# Designing a nanobody against a ChrR-like cupin protein

Target, a ChrR-like cupin domain-containing protein from Tremellales: MPKPELEFKHLTDFAWDRKEGFAQQILAYDEETGDTTKVVSRDPGHEQHGPPQVHTDFWEEVYILSGSIYDKGLKQWFRAGSYCCRPPGMIHGPYISCPNEGVKMFVNVRYVRKSDAPDNS

Starting nanobody, numbered sequentially along the chain: QVQLVESGGGVVQTGDSLMLSCTVSGHISSLNAMGWFRQTPRKQREFVAAIRRSDDYTIYGNSVKGRFTVSRDNAKNMVYLRMNSLKPEDTAVYFCAVEDIELRGGGGGDDFYYWGQGTQVTVSS

Predicted structure:
């Protein structure tokens, strides 16, 4: 099923999906493709200790709504109002969330469909 | 839980080919992408290659594109890395990793959640 028709709905009325170190609220989901629009809230001071992140099969756009994150790879803080677009294969992070506020982000994920991707090898 | 076991590492010469294998077992129904990373002692893990289970979509890191091929075997729950034209710079511990569909994407969780123990590849000049 594609993303459903939805009139304005306040973020507080969306269900929480609690994970370790963060929570997310799915705003819209395409069951056939996995394409997702969501809000992600990382806990204050949460630190990723693993290797840098890579999304292998989706495009990701992120807009920071509140708080900030530190990108350990870039050695820089990014605050509310920051935007990024990550094509598949882009190395990024790992991250530390602001110790006081954490970070809240609007996130859009669009999966590569095999018909849309060129054969590079 | 998911278990990953790499094999096929070893010592080879510059220009040689080598194939790594990874056996994936356990609760695999939610797995999406299967891939390979590599690490030297003084660097962060580098993305090498990945393949998506649903349709075999592949993606490669820039340093290996055109030389390495990732593939998988549905029946055996295995993922492979064929490494051609090996260079001394390819010397690393190679890790198999898998992405869980329930943890995928979006700024909050890890893209690759489950990791193997690694296998050493050494390329002599």
């Amino acid at each position: 099923m594609p993303k459903p028709e939805l009139e304005f709905k306040h973020l507080t009325d969306f269900a929480w999906d609690r994970k370790e170190g963060f929570a997310q609220q799915i705003l819209a989901y395409d069951e056939e493709t996995g394409d997702t629009t969501k809000v992600v809230s990382r806990d204050p001071g949460h630190e990723q200790h693993g290797p840098p992140q890579v999304h292998t099969d989706f495009w990701e756009e992120v807009y920071i709504l509140s708080g900030s994150i530190y990108d350990k790879g870039l050695k820089q803080w990014f605050r509310a109002g920051s935007y990024c677009c990550r094509p598949p294969g882009m190395i990024h992070g790992p991250y530390i969330s602001c110790p006081n506020e954490g970070v809240k982000m609007f996130v859009n994920v669009r999966y590569v469909r095999k018909s849309d991707a060129p054969d590079n090898s | 839980q998911v278990q990953l076991v790499e094999s096929g590492g070893g010592v080879v010469q510059t220009g040689d080919s080598l194939m790594l294998s990874c056996t994936v077992s356990g609760h695999i129904s939610s797995l999406n992408a299967m891939g390979w990373f590599r690490q030297t002692p003084r660097k962060q893990r580098e993305f090498v290659a990945a393949i998506r289970r649903s349709d075999d979509y592949t993606i490669y890191g820039n340093s290996v594109k055109g030389r390495f091929t990732v593939s998988r075997d549905n029946a055996k729950n295995m993922v492979y890395l064929r490494m051609n034209s090996l260079k001394p710079e390819d010397t690393a511990v190679y890790f198999c990793a898998v992405e869980d569909i329930e943890l995928r994407g979006g700024g909050g969780g890890d893209d690759f959640y489950y990791w193997g123990q690694g296998t050493q590849v050494t390329v002599s000049s």

All structures and outcomes here are computed, and none has been tested experimentally.

## The loops around target V54 to D57

Design 1. What do the binder replacements Y57→Q, G109→S and D111→S do? Y57 in CDR2 rests against target V112. In CDR3, G109 grazes target Q53, and D111 hydrogen-bonds to target V54 and H55.

Result: This is expected to be a much weaker binder than the start. No reliable pose emerges, so the cause is unclear.

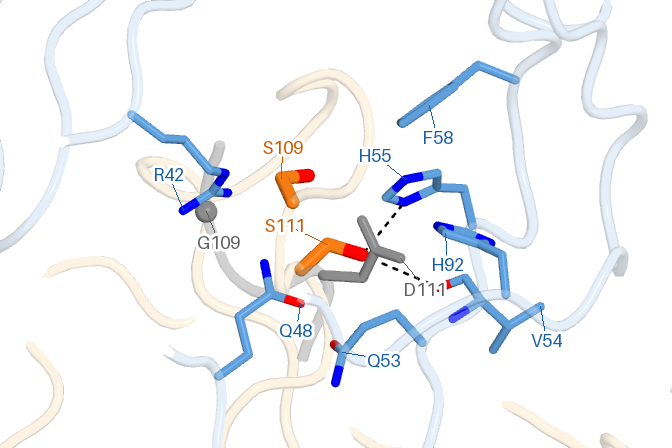
D111→S and G109→S near target Q53, V54 and H55, with old side chains gray, new ones orange and target residues blue. These views use one predicted model apiece and draw its polar contacts as dashes; the text follows the consensus of the predictions, so the two can differ.

Design 2. How do R52→H, G105→P and F112→H fare? Binder R52 forms a salt bridge with target D57, G105 bonds through its backbone to target K38, and F112 lies against target V54 and T56.

Result: The combination is computed to be strongly unfavorable, with no dependable pose. Losing the salt bridge may contribute.

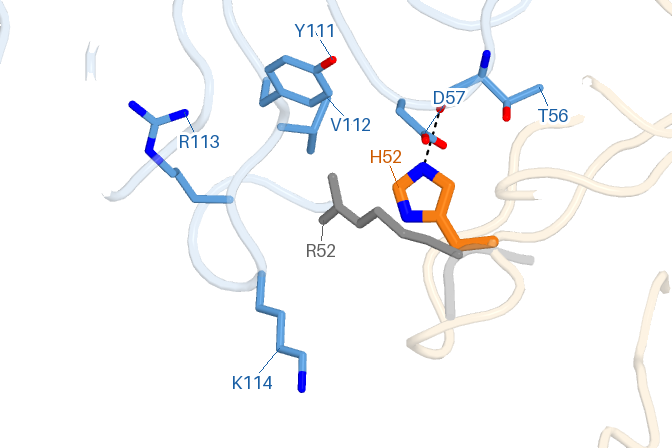
R52→H near target D57 and V112.

Design 3. What about A33→I, G106→K and F112→Y? Binder A33 in CDR1 brushes target T56, G106 skims target K38 and F58, and F112 contacts target V54 and T56.

Result: This comes out ahead in the prediction and becomes the current lead. In a shifted pose, I33 reaches target D57, Y112 hydrogen-bonds to target T56, and K106 lies along target I26 and Y29, its backbone bonding to target Q24. Fuller packing and the added hydroxyl may both help.

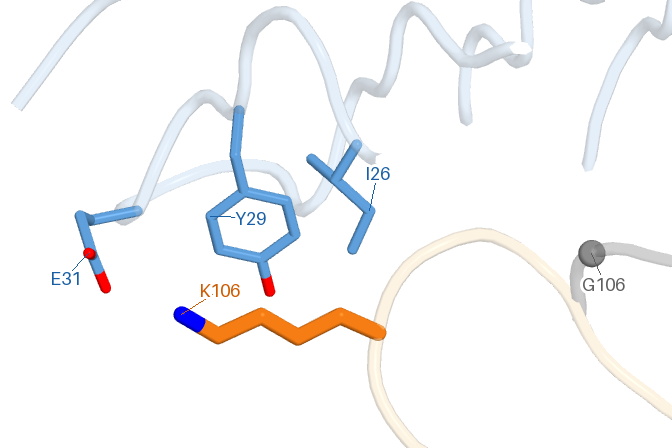
G106→K near target I26 and Y29, with the old binder laid onto the new pose.

## CDR3 and the tip of CDR2

Design 4. What follows from R104→E, K106→S and G108→R? Binder R104 pairs with target D57, K106 lies along target I26 and Y29, and G108 grazes target F58.

Result: The set is predicted to be very damaging and cannot be placed confidently. Reversing a charge beside target D57 may cause repulsion.

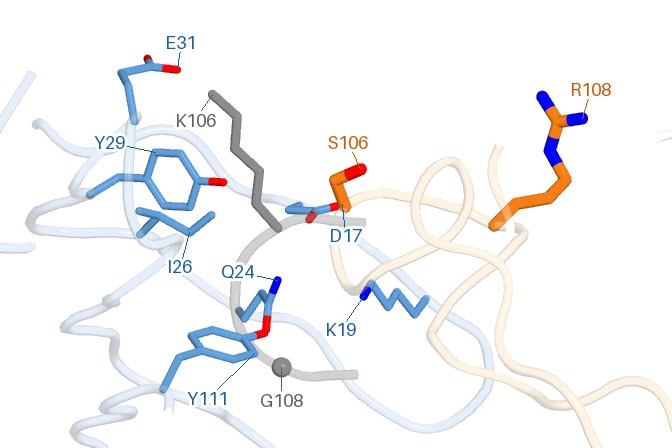
K106→S and G108→R on the earlier pose, near target Q24, I26 and Y29.

Design 5. How do D55→F, G108→D and Y113→D compare? Binder D55 touches target K114, G108 skims target F58, and Y113 has no lasting contact.

Result: They are predicted to boost binding, and all three enter the current lead. The pose shifts: F55 spreads over target V112, R113 and K114, D108 hydrogen-bonds to target H46 and Q48, and D113 makes no steady contact. Binder R104 loses its salt bridge. The broad ring and new polar bonds plausibly outweigh that loss.

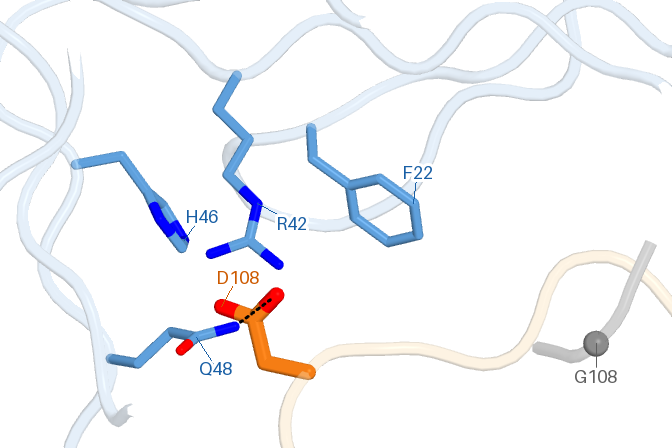
G108→D near target H46 and Q48, with the old binder laid onto the new pose.

Design 6. What happens with R104→S, G105→L and G109→L? Binder R104 now leans on target Y29, while G105 brushes target Q24 and G109 target Q53.

Result: This falls far behind the current lead in the prediction, without a trustworthy pose. Leucines may restrict a loop that relies on glycine's flexibility.

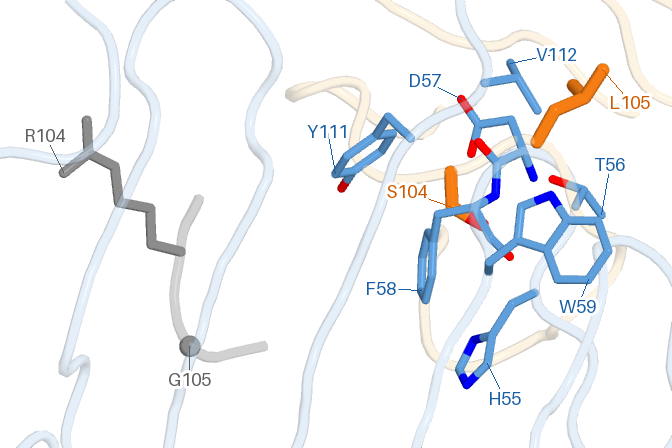
R104→S and G105→L on the earlier pose, with target D57, F58 and Y111.

Design 7. What do E99→I, G105→Q and D110→V do? Binder E99 hydrogen-bonds to target Y111 but sits near the like charge of target D57. G105 grazes target Q24, and D110 has no steady partner.

Result: Binding is predicted to diminish sharply, and no convincing pose appears. Any relief of charge repulsion seems insufficient to offset the other effects.

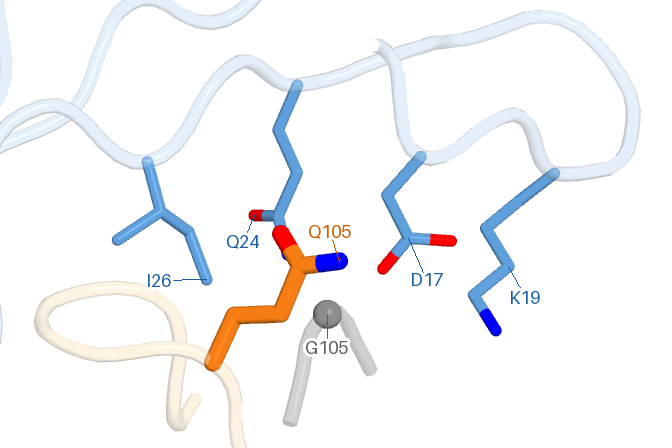
G105→Q on the earlier pose, near target D17, K19 and Q24.

Design 8. How do F55→H, D108→G and G109→S fare? Binder F55 covers target V112 to K114, D108 bonds to target H46 and Q48, and G109 skims target Q53.

Result: A much weaker binder is expected, with no reliable placement. Disturbing contacts in both CDR2 and CDR3 may be responsible.

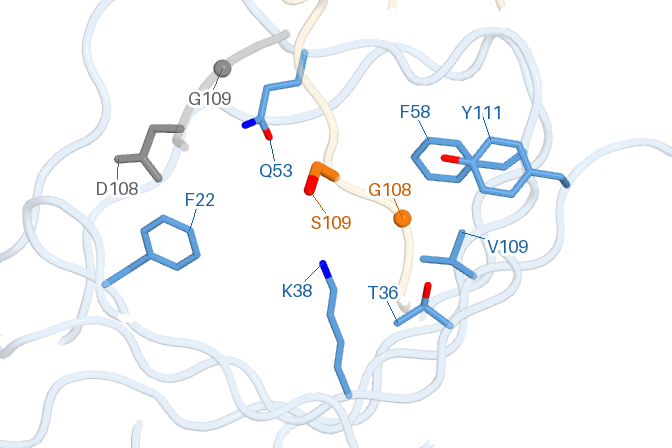
D108→G and G109→S on the earlier pose, near target F22, Q53 and F58.

Design 9. What about A50→V, Y57→F and G105→S? Binder A50 brushes target T56. Y57 bonds to that residue's backbone and rests on target D57 and V112, while G105 grazes target Q24.

Result: These modest replacements are computed to be highly unfavorable, leaving the pose uncertain. Phenylalanine lacks tyrosine's hydrogen-bonding hydroxyl, which may be part of the reason.

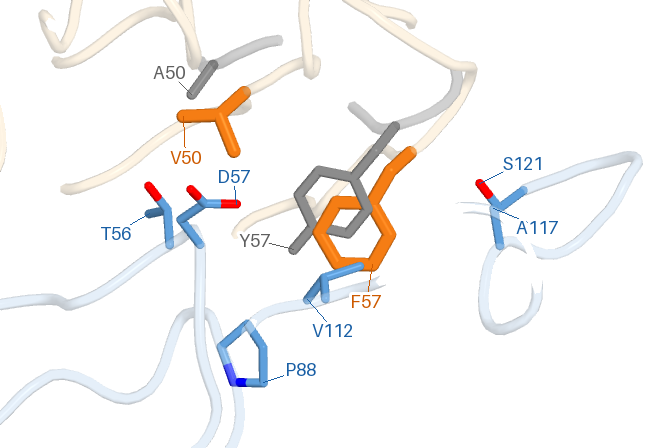
Y57→F and A50→V near target T56, D57 and V112.

Design 10. What does D108→G do alone? Binder D108 hydrogen-bonds to target H46 and Q48.

Result: It comes out behind in the prediction. The pose shifts, and G108 only skims target F58, V109 and Y111. This single replacement suggests that the aspartate helps anchor CDR3.

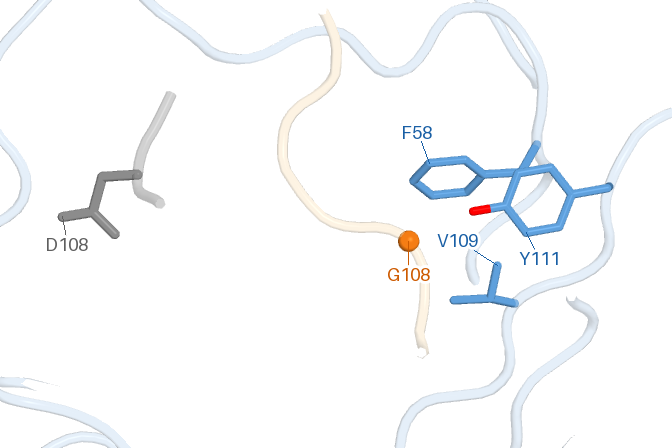
D108→G near target F58, V109 and Y111, with the old binder laid onto the new pose.

## CDR2 and neighboring loops, from target T56 to V112

Design 11. What follows from F55→Y, Y57→K and G105→F? Binder F55 covers target V112 to K114, Y57 contacts target T56, D57 and V112, and G105 brushes target Q24.

Result: The set is predicted to diminish binding. Y55 bonds to the target backbone at V112 and K114, K57 does so at D116 and A117, and F105 settles on target D17, Q24 and I26. These gains may not repay the loss of binder Y57's and N32's contacts around target D57.

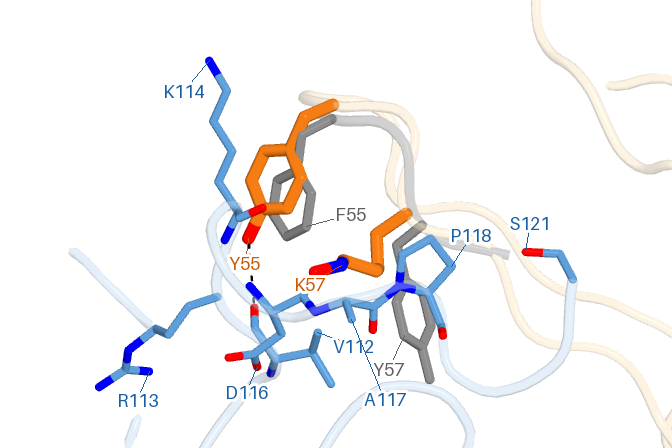
Y57→K and F55→Y near target V112, K114, D116 and A117.

Design 12. How do R52→Y, G105→D and G109→H compare? Binder R52 pairs with target D57, while G105 and G109 graze target Q24 and Q53, respectively.

Result: They are predicted to be severely damaging. In a shifted pose, Y52 rests on target V112, D105 finds no steady partner, and H109 brushes target H55. Target D57 loses its contacts with binder positions 32, 52 and 57, a likely cause.

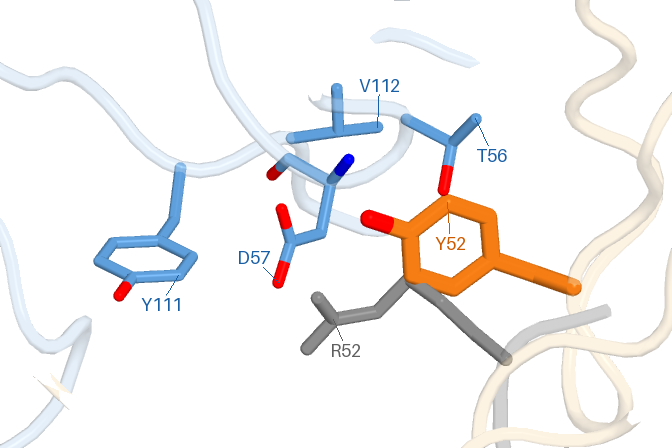
R52→Y near target D57 and V112.

Design 13. What happens with N32→Q, Y57→I and G107→N? Binder N32 hydrogen-bonds to target D57, Y57 to the backbone of target T56, and G107 skims target F22.

Result: The prediction puts this far behind, with no credible pose. Isoleucine cannot supply tyrosine's side-chain bond, and glutamine's extra length may fit poorly.

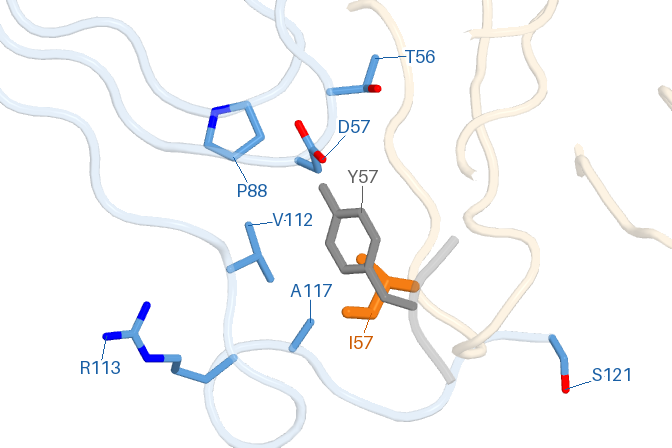
Y57→I near target T56, D57 and V112.

Design 14. What do I59→M, I101→V and Y112→Q do? Binder I59 lies against target T56 and P88, I101 touches target Y111, and Y112 bonds to target T56.

Result: This is expected to be a far weaker binder, and no pose is reliable. Flexible side chains may enclose target T56 less well.

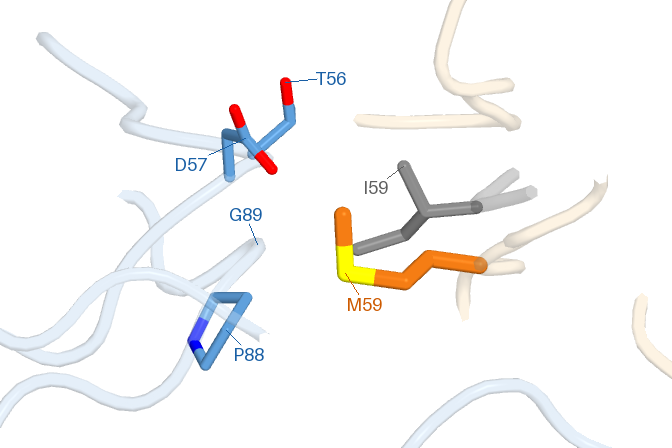
I59→M near target T56 and P88.

## CDR3 near target F58 and Y111

Design 15. How does D111→H fare alone? Binder D111 hydrogen-bonds to target H55 and rests against target H55 and F58.

Result: It is predicted to be advantageous and joins the current lead. H111 keeps the contact with target F58 but loses target H55. Binder R104 gains hydrogen bonds to target Y29 and the backbone of target E31 and E32. The ring may suit F58 and let the loop settle differently.

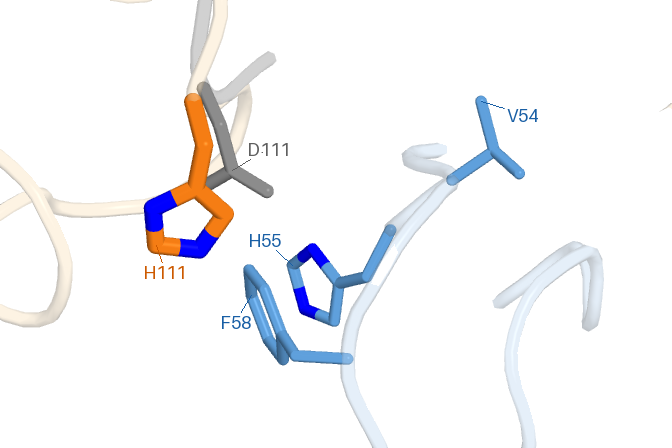
D111→H near target V54, H55 and F58.

Design 16. What about I101→W, D108→V and G109→L? Binder I101 brushes target Y29, D108 now touches target F22 and forms a salt bridge with target R42, and G109 grazes target Q53 and H55.

Result: The combination is computed to be strongly unfavorable. W101 contacts target T33 and Y111, L109 meets target F22 and Q24, and V108 only skims target Q24. The added packing probably cannot replace the salt bridge and binder R104's lost bonds to target Y29 and E31.

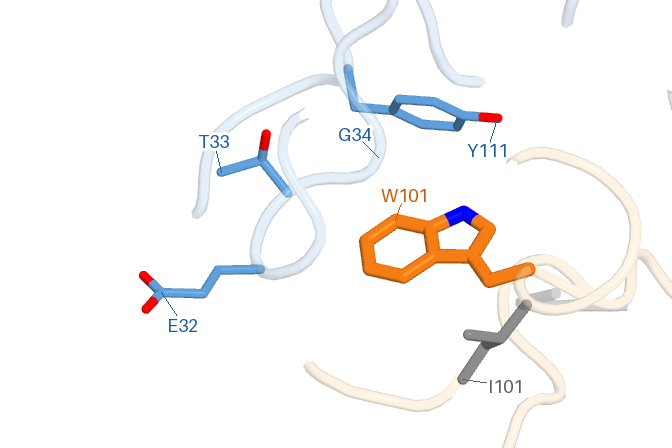
I101→W near target T33 and Y111.

## What the target wants

Design 15 is the best overall, carrying A33→I, D55→F, G106→K, G108→D, D111→H, F112→Y and Y113→D. It is expected to be a much stronger binder than the start, although the modelled interface is only moderately certain.

Its sequence: QVQLVESGGGVVQTGDSLMLSCTVSGHISSLNIMGWFRQTPRKQREFVAAIRRSFDYTIYGNSVKGRFTVSRDNAKNMVYLRMNSLKPEDTAVYFCAVEDIELRGKGDGDHYDYWGQGTQVTVSS

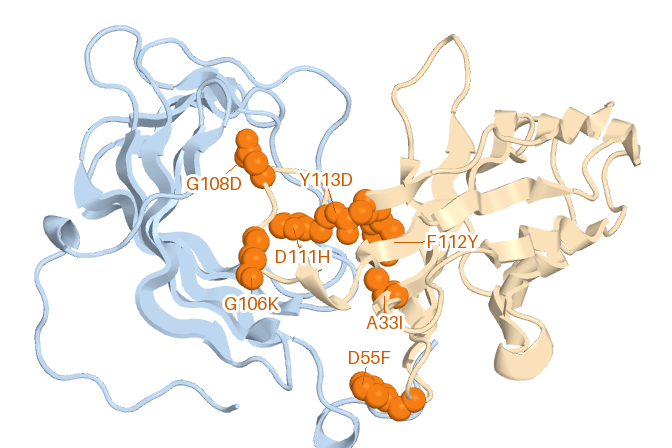
The final complex, with the target pale blue, the binder pale orange and side chains that differ from the start as orange spheres.

The predictions favor enclosing target T56 and D57. Binder N32 and R52 offer D57 a hydrogen bond and a positive charge, Y57 and Y112 bond to T56, and I33, F47 and I59 supply nonpolar packing. Nearby, binder F55 lays an aromatic ring over target V112 to K114.

In CDR3, they favor long side chains at binder R104 and K106, near target Y29, an aspartate at 108 facing polar target residues such as R42, and a histidine at 111 against target F58. Only the preferences at 108 and 111 are supported by single replacements.

The predictions discourage stripping target D57 of its partners or trading polar anchors for bulk. Every design replacing binder R52, Y57, R104, G105 or G109 falls behind, though always alongside other changes, so the safer reading is to keep these residues, including the flexible glycines.